The target is an immunity protein from a contact-dependent growth inhibition system of Curtobacterium. Its binding site is mostly helical, with a hydrophobic surface bordered by loops and acidic side chains.

Target sequence: MESSPPYPAFDSLMGGAFNQDWRDEWTSVDEVLSEAPADHPATRSALLSELLRIRETCSEADVVDLLESMGSGFRPEIDAHLNALGWVDRLVDRINALDATHE

The starting binder, a nanobody: EVQLLESGGGLVQPGGSLRLSCAASGFWLLFFRMSWVRQAPGKGPEWVSGINRKKGITYYADSVKGRFTISRDNSKNTLYLQMNSLRAEDTAVYYCAKSRYNGPPGPIDYRGQGTLVTVSS

This is the structural model for those sequences.
Amino acid sequence: MESSPPYPAFDSLMGGAFNQDWRDEWTSVDEVLSEAPADHPATRSALLSELLRIRETCSEADVVDLLESMGSGFRPEIDAHLNALGWVDRLVDRINALDATHE
Amino acid sequence: EVQLLESGGGLVQPGGSLRLSCAASGFWLLFFRMSWVRQAPGKGPEWVSGINRKKGITYYADSVKGRFTISRDNSKNTLYLQMNSLRAEDTAVYYCAKSRYNGPPGPIDYRGQGTLVTVSS
Repeated sequence: MESSPPYPAFDSLMGGAFNQDWRDEWTSVDEVLSEAPADHPATRSALLSELLRIRETCSEADVVDLLESMGSGFRPEIDAHLNALGWVDRLVDRINALDATHE
Repeated sequence: EVQLLESGGGLVQPGGSLRLSCAASGFWLLFFRMSWVRQAPGKGPEWVSGINRKKGITYYADSVKGRFTISRDNSKNTLYLQMNSLRAEDTAVYYCAKSRYNGPPGPIDYRGQGTLVTVSS
């Protein structure tokens, strides 16, 4: 609990915003994502780097385990209709779309 | 690289004011409960103020209520503590801290290295 997680920006999103209680505060996945990204280029860039590393190094089961270790209340197949690697790809696509509009 | 970097401390006379800042990097401040905790020389840590994630409901220790105001600026990923009507007993190192869940003070995920506030005539 004391040290930084290996993927701090991803943890901020998945274990922070999407924690076990996230539906008490946020009405939809899109609402969470609309609040994360636009105003923090450095954090957005860190998240992109983490996601690309996850995609490069993790199996589907590895990403499921990662989400569990972060205490996430987000389940990709139920909440986004994607497997866990598909969710990682969706996030990469979203960040790339934002970077194209904020350059 | 999670970082919390506090600033704005210094020497101030009783009755004076200071504004502390805590710049966050590596995560989105909005997604966590944020707190100010202080530690006077030779004392244990004392929780001062907190702000809940998302809706931003604020909480204060009785010793600072009415004098201190916690706030955040999500576009700058920065937490603030406005301290007014400062007293000698407010002298401490002030830390910002992040926690995963709303509600009463609980486990701290991470805290910064602190900024010193000295209230002295």

Structures and binding outcomes here are all predictions, with nothing measured. Residues are numbered sequentially along each chain, not by an antibody scheme. Each step mutates the working design, the best one so far, and is judged against it.

Step 1. What does F27Y, which adds a hydroxyl in the binding loop CDR1, do?

Result: Predicted binding is reduced. Binder Phe27 only grazes target Pro8, Ser12 and Thr43. Tyrosine settles against Ser12, but binder Trp28 loses its backbone hydrogen bond to that serine, and binder Arg53 loses one to target Ala17. These losses may outweigh the new packing.

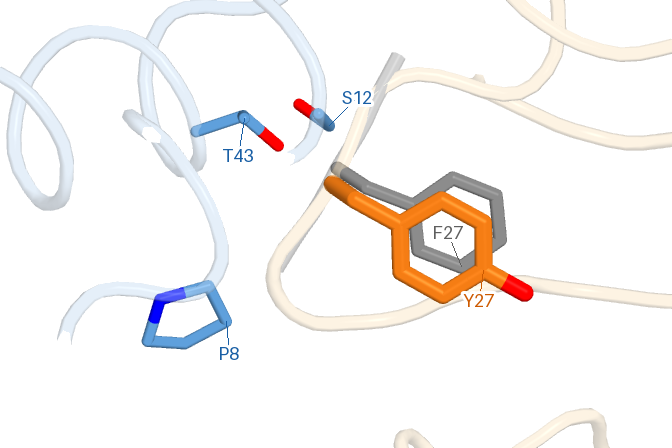
F27Y beside target Pro8, Ser12 and Thr43, with the old side chain gray, the new one orange and target residues blue. These views use one predicted model apiece and draw its polar contacts as dashes; the text follows the consensus of the predictions, so the two can differ.

Step 2. How does R53E + D109N, in CDR2 and CDR3, fare?

Result: It scores far below the working design, with no reliable placement on the target. Binder Arg53 had hydrogen bonded to target Asn19 and the backbone of Gly16 and Ala17, while binder Asp109 had no steady contact. Glutamate cannot donate such bonds and may be repelled by the acidic surface.

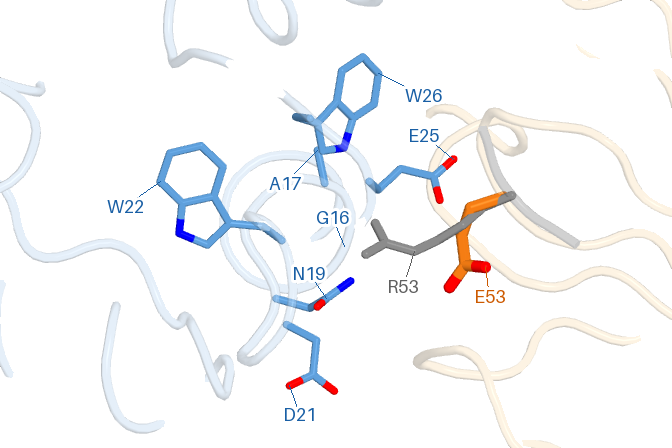
R53E near target Gly16, Ala17, Asn19 and Glu25.

Step 3. What if CDR1 takes two phenylalanines, W28F + L30F?

Result: The pair is predicted to destabilize the complex greatly, leaving its geometry uncertain. In the working design, binder Trp28 lies against target Ala36, His40, Thr43 and Leu47 and hydrogen bonds to the Ala36 backbone, while binder Leu30 touches target Glu35. Phenylalanine lacks tryptophan's bulk and ring NH, a plausible cost, though neither mutation is tested alone.

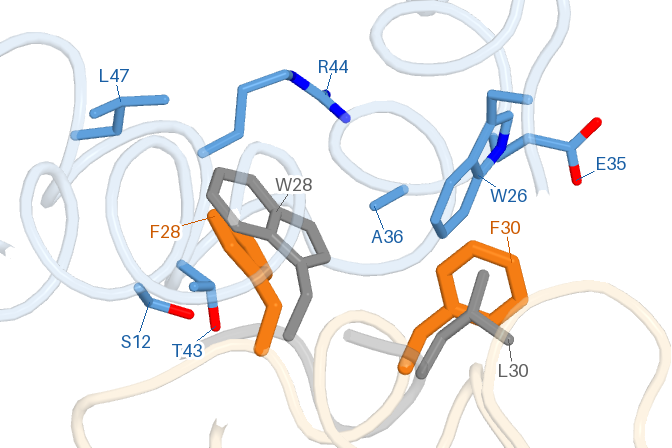
W28F + L30F with target Glu35, Ala36, Thr43 and Leu47.

Step 4. What follows from I108Y + D109H in CDR3?

Result: The variant scores below the working design. Neither original residue has a steady target contact, and of the replacements only His109 brushes target Glu2. Binder Arg100 and Tyr101 lose contacts with target Asn19, suggesting an indirect shift in the loop.

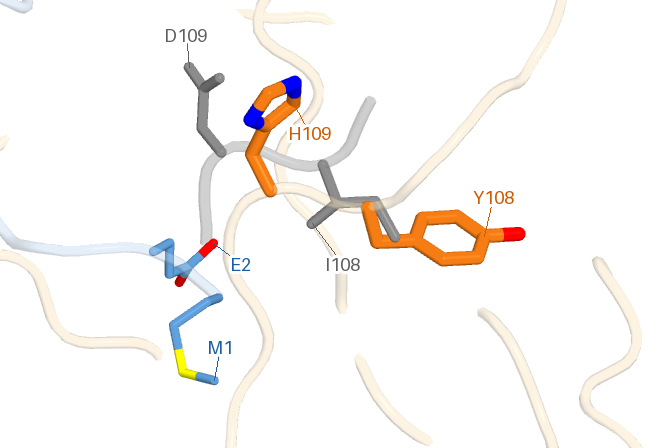
I108Y + D109H with target Met1 and Glu2.

Step 5. Does exchanging basic residues in CDR2 and CDR3, K54R + R100K, matter?

Result: Predicted binding is essentially unchanged, and the pair is not kept. Binder Arg54 retains lysine's salt bridges to target Glu31 and Glu35 and adds a hydrogen bond to the Glu25 backbone. Binder Lys100 reaches the backbone of target Met70 but gives up the salt bridge to Asp11. A gain and a loss may be cancelling.

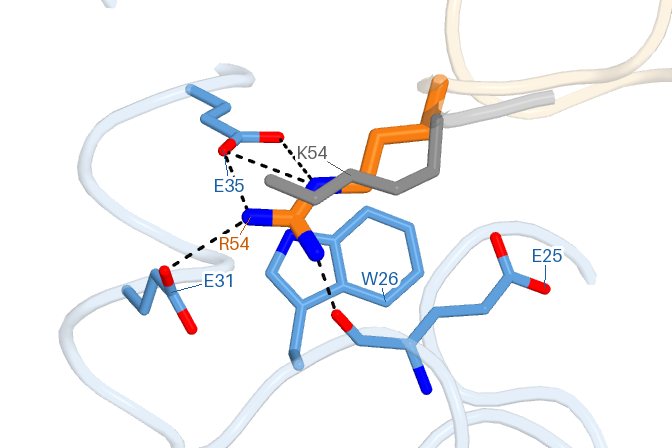
K54R among target Glu25, Trp26, Glu31 and Glu35.

Step 6. What about I108L + Y110H, at the end of CDR3?

Result: It scores about level with the working design, which stays. Binder Tyr110 only skims target Ser4, and neither new residue makes a steady contact, consistent with positions outside the main interface.

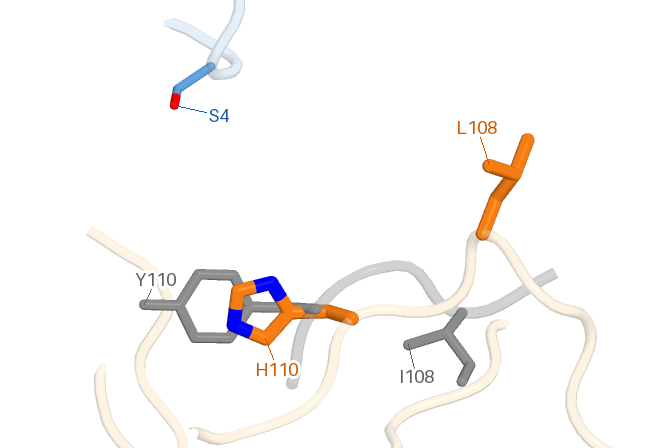
I108L + Y110H with target Ser4.

Step 7. How does F31I + Y101R + N102G, spanning CDR1 and CDR3, compare?

Result: Predicted binding is sharply reduced, and no dependable complex emerges. Binder Phe31 had nestled among target Leu13, Ala17, Trp26, Val32 and Ala36. Binder Tyr101 had touched target Asn19, and binder Asn102 had hydrogen bonded to target Glu25. Isoleucine may fit poorly, or glycine may loosen CDR3, but the effects cannot be separated.

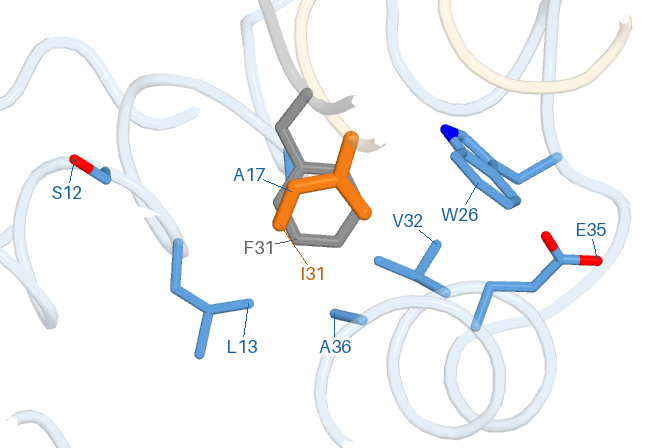
F31I among target Leu13, Ala17, Trp26, Val32 and Ala36.

Step 8. What does the single CDR2 mutation K55H do?

Result: Predicted binding is improved, and His55 joins the working design. Both lysine and histidine make only glancing contact with target Glu25, so the contacts do not explain the gain.

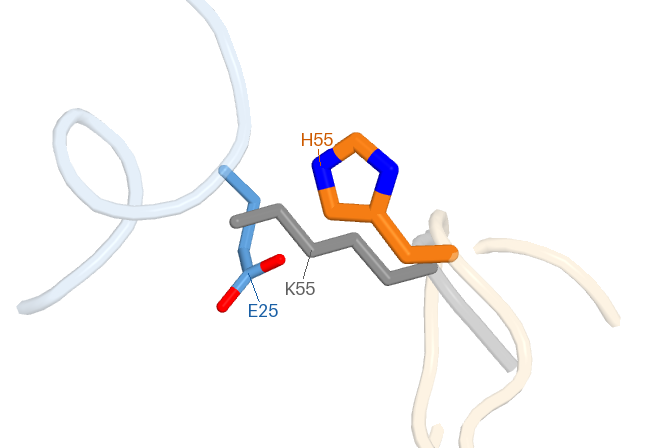
K55H beside target Glu25.

Step 9. Where does F31L + R100K + Y101W, in CDR1 and CDR3, land?

Result: It scores far below the working design and cannot be placed with confidence. The mutations shrink the binder's hydrophobic residue 31, replace the arginine paired with target Asp11, and enlarge a ring lying against target Asn19 and Asp21. Any of these could contribute.

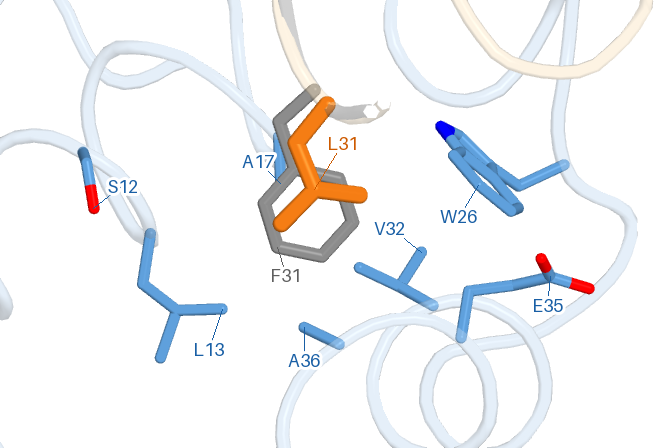
F31L with target Leu13, Ala17, Trp26 and Ala36.

Step 10. What happens with W28Y + F32Y + R100K, in the same two loops?

Result: A large destabilization is predicted, with no trustworthy arrangement of the partners. Binder Trp28 had rested on target Ala36, Pro37, Thr43, Arg44 and Leu47, and binder Phe32 on target Ser12 and Gly16. Tyrosine hydroxyls may be awkward in such close packing, and binder Arg100 is lost as well.

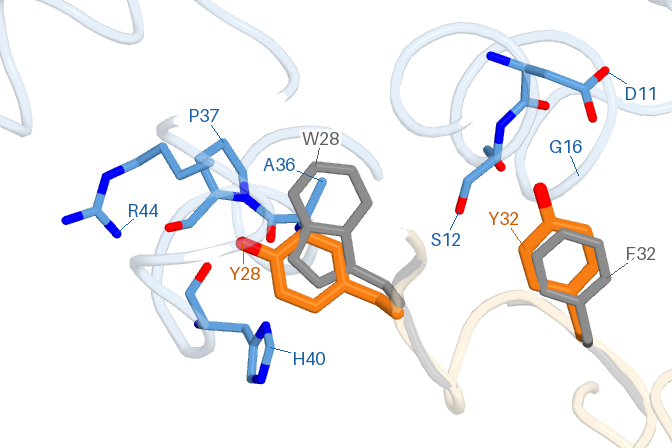
W28Y + F32Y, overlaid on the working design's pose, near target Ser12, Gly16, Pro37 and Arg44.

Step 11. What does R100K do by itself?

Result: Predicted binding is reduced. Binder Lys100 keeps the backbone hydrogen bond to target Asn19 and finds the Met70 backbone, but loses arginine's salt bridge to target Asp11 and hydrogen bond to the Gly15 backbone. Charge alone seems insufficient: arginine's broad guanidinium group can engage both partners at once.

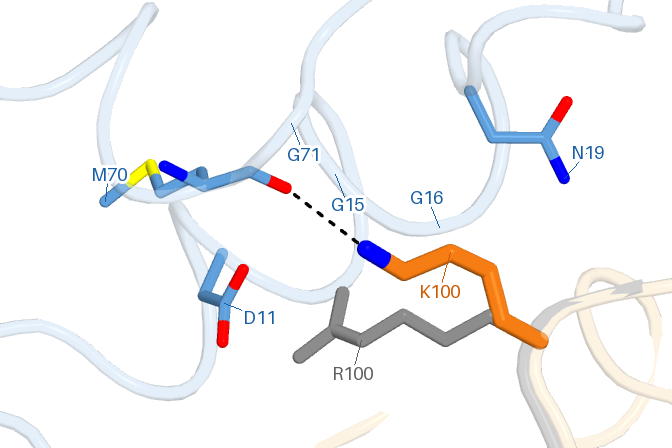
R100K with target Asp11, Gly15, Asn19 and Met70.

Step 12. How does the complex respond to K54D + R100L, in CDR2 and CDR3?

Result: Predicted binding is greatly reduced, and the binder's position becomes uncertain. The original residues formed salt bridges with target Glu31, Glu35 and Asp11. Aspartate would probably repel the glutamates, and leucine offers Asp11 no countercharge.

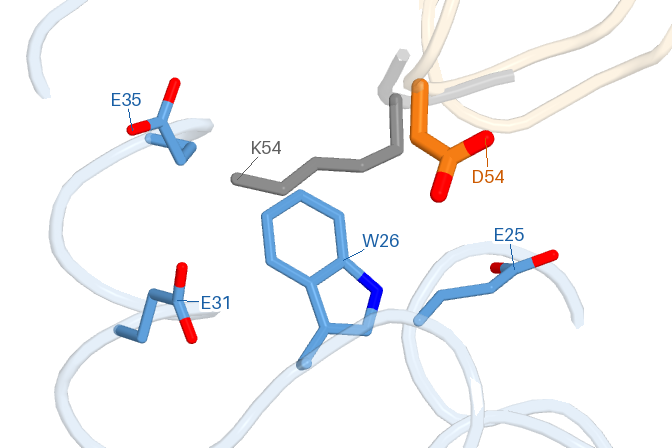
K54D with target Glu25, Trp26, Glu31 and Glu35.

Step 13. What comes of L30K + F31L + K54R, in CDR1 and CDR2?

Result: The trio is predicted to stabilize the complex and is carried forward. Where leucine simply touched target Glu35, binder Lys30 forms a salt bridge with target Asp39 and hydrogen bonds to the Glu35 and Ala36 backbones. Binder Leu31 covers target Ser12, Ala17 and Ala36, giving up Leu13, Trp26 and Val32. Binder Arg54 keeps the salt bridges and again bonds to the target Glu25 backbone.

Nearby, binder Arg53 pairs with target Glu25, and binder Trp28 moves its hydrogen bond from the backbone of target Ala36 to that of Asp39. Better pairing with the acidic rim is a likely explanation, though no single mutation can take the credit. Leu31 also appeared in step 9, so its companions evidently matter.

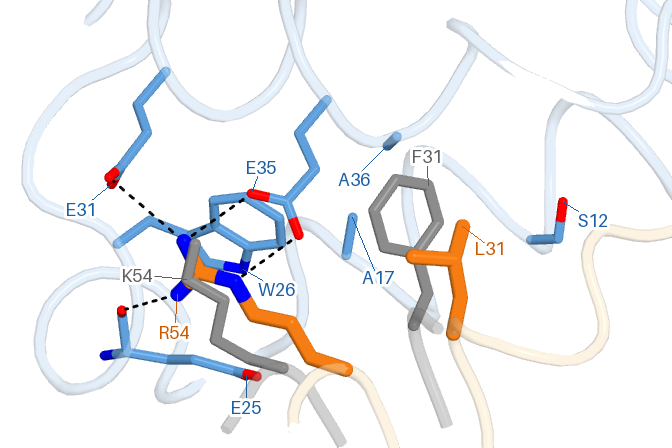
F31L + K54R with target Ala17, Glu25, Glu31, Glu35 and Ala36.

Step 14. What is the effect of W28F + R54K + D109A, one in each CDR?

Result: The variant scores far below the working design, without a credible bound model. Binder Phe28 cannot make tryptophan's hydrogen bond to the target Asp39 backbone and offers less surface. Since binder Lys54 was tolerated earlier and Asp109 has no steady contact, suspicion falls mainly on position 28.

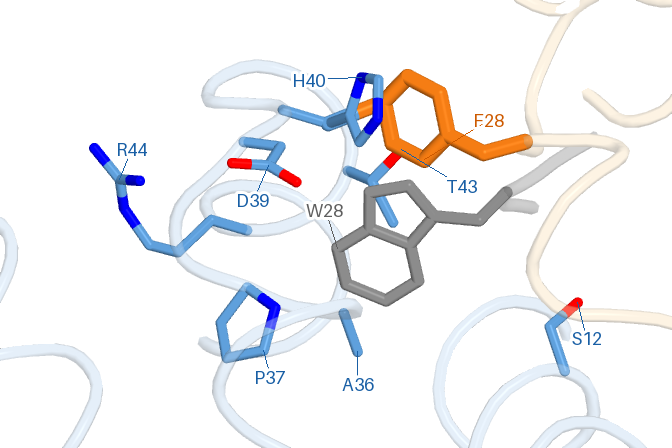
W28F near target Pro37, Asp39, Thr43 and Arg44.

Step 15. How does R33F + Y101Q, in CDR1 and CDR3, perform?

Result: It scores above the working design, and both mutations are kept. Neither position holds a steady target contact just before or after the change, and binder Arg54 loses its packing against target Glu25. The contacts leave this gain unexplained.

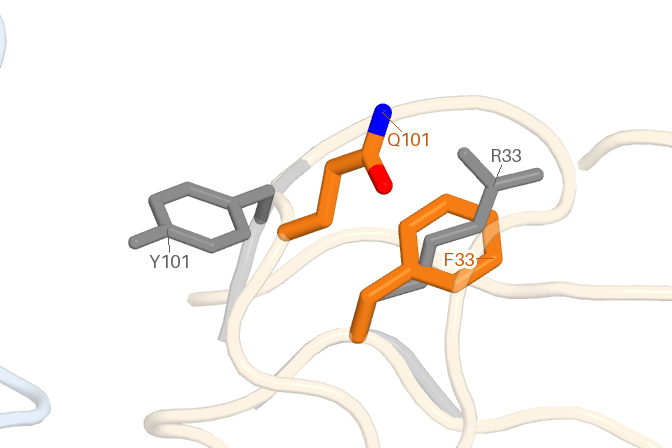
R33F + Y101Q, with no target residue close enough to draw.

Step 16. What if W28F + L31F + R54K combines Phe28 with two returns to starting residues?

Result: Predicted binding is greatly reduced. Binder Phe28 still lies against target Pro37, Thr43 and Leu47, but loses Arg44 and the hydrogen bond to Asp39. Binder Lys54 lacks the salt bridge to target Glu35. Binder Phe31 regains target Leu13 and Trp26, apparently without making up the difference.

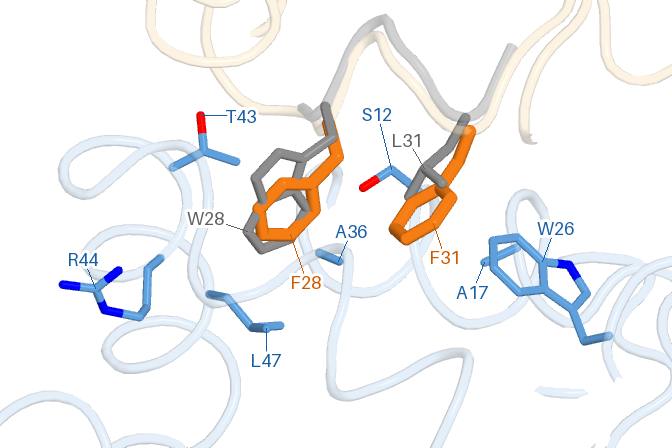
W28F + L31F with target Ala17, Trp26, Thr43, Arg44 and Leu47.

The best design overall is that of step 15, carrying L30K + F31L + R33F + K54R + K55H + Y101Q. It scores far above the start, and its interface is predicted with confidence.

Final sequence: EVQLLESGGGLVQPGGSLRLSCAASGFWLKLFFMSWVRQAPGKGPEWVSGINRRHGITYYADSVKGRFTISRDNSKNTLYLQMNSLRAEDTAVYYCAKSRQNGPPGPIDYRGQGTLVTVSS

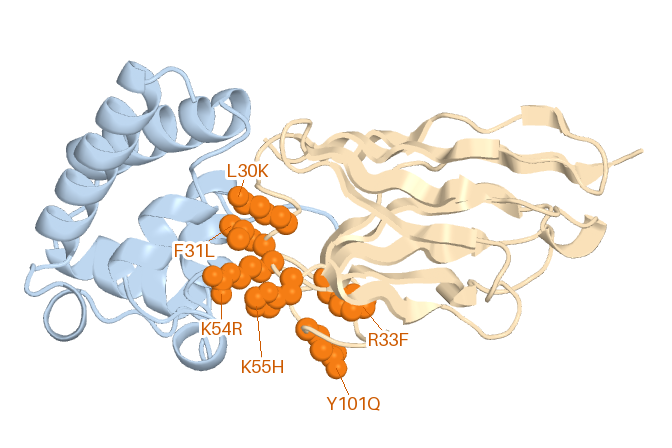
The whole final complex, with the target pale blue, the binder pale orange and side chains that differ from the start as orange spheres.

The predictions favor a binder that lays hydrophobic CDR1 side chains on this target and meets its acidic rim with positive charge. Binder Trp28 supplies a broad ring against target Pro37, Thr43, Arg44 and Leu47, plus a hydrogen bond donor. Every variant without it scores far lower, although each carries other mutations too. Binder Leu31 and Phe32 cover the small target residues Ser12 and Gly16.

Around them, the favored pairings are binder Lys30 with target Asp39, binder Arg53 with target Glu25, binder Arg54 with target Glu31 and Glu35, and binder Arg100 with target Asp11. Binder His55 and the Phe33 and Gln101 pair are also favored, for unclear reasons. The predictions argue against smaller rings at binder position 28, acidic residues at 53 or 54, tyrosine at 27, and replacing Arg100, even with lysine.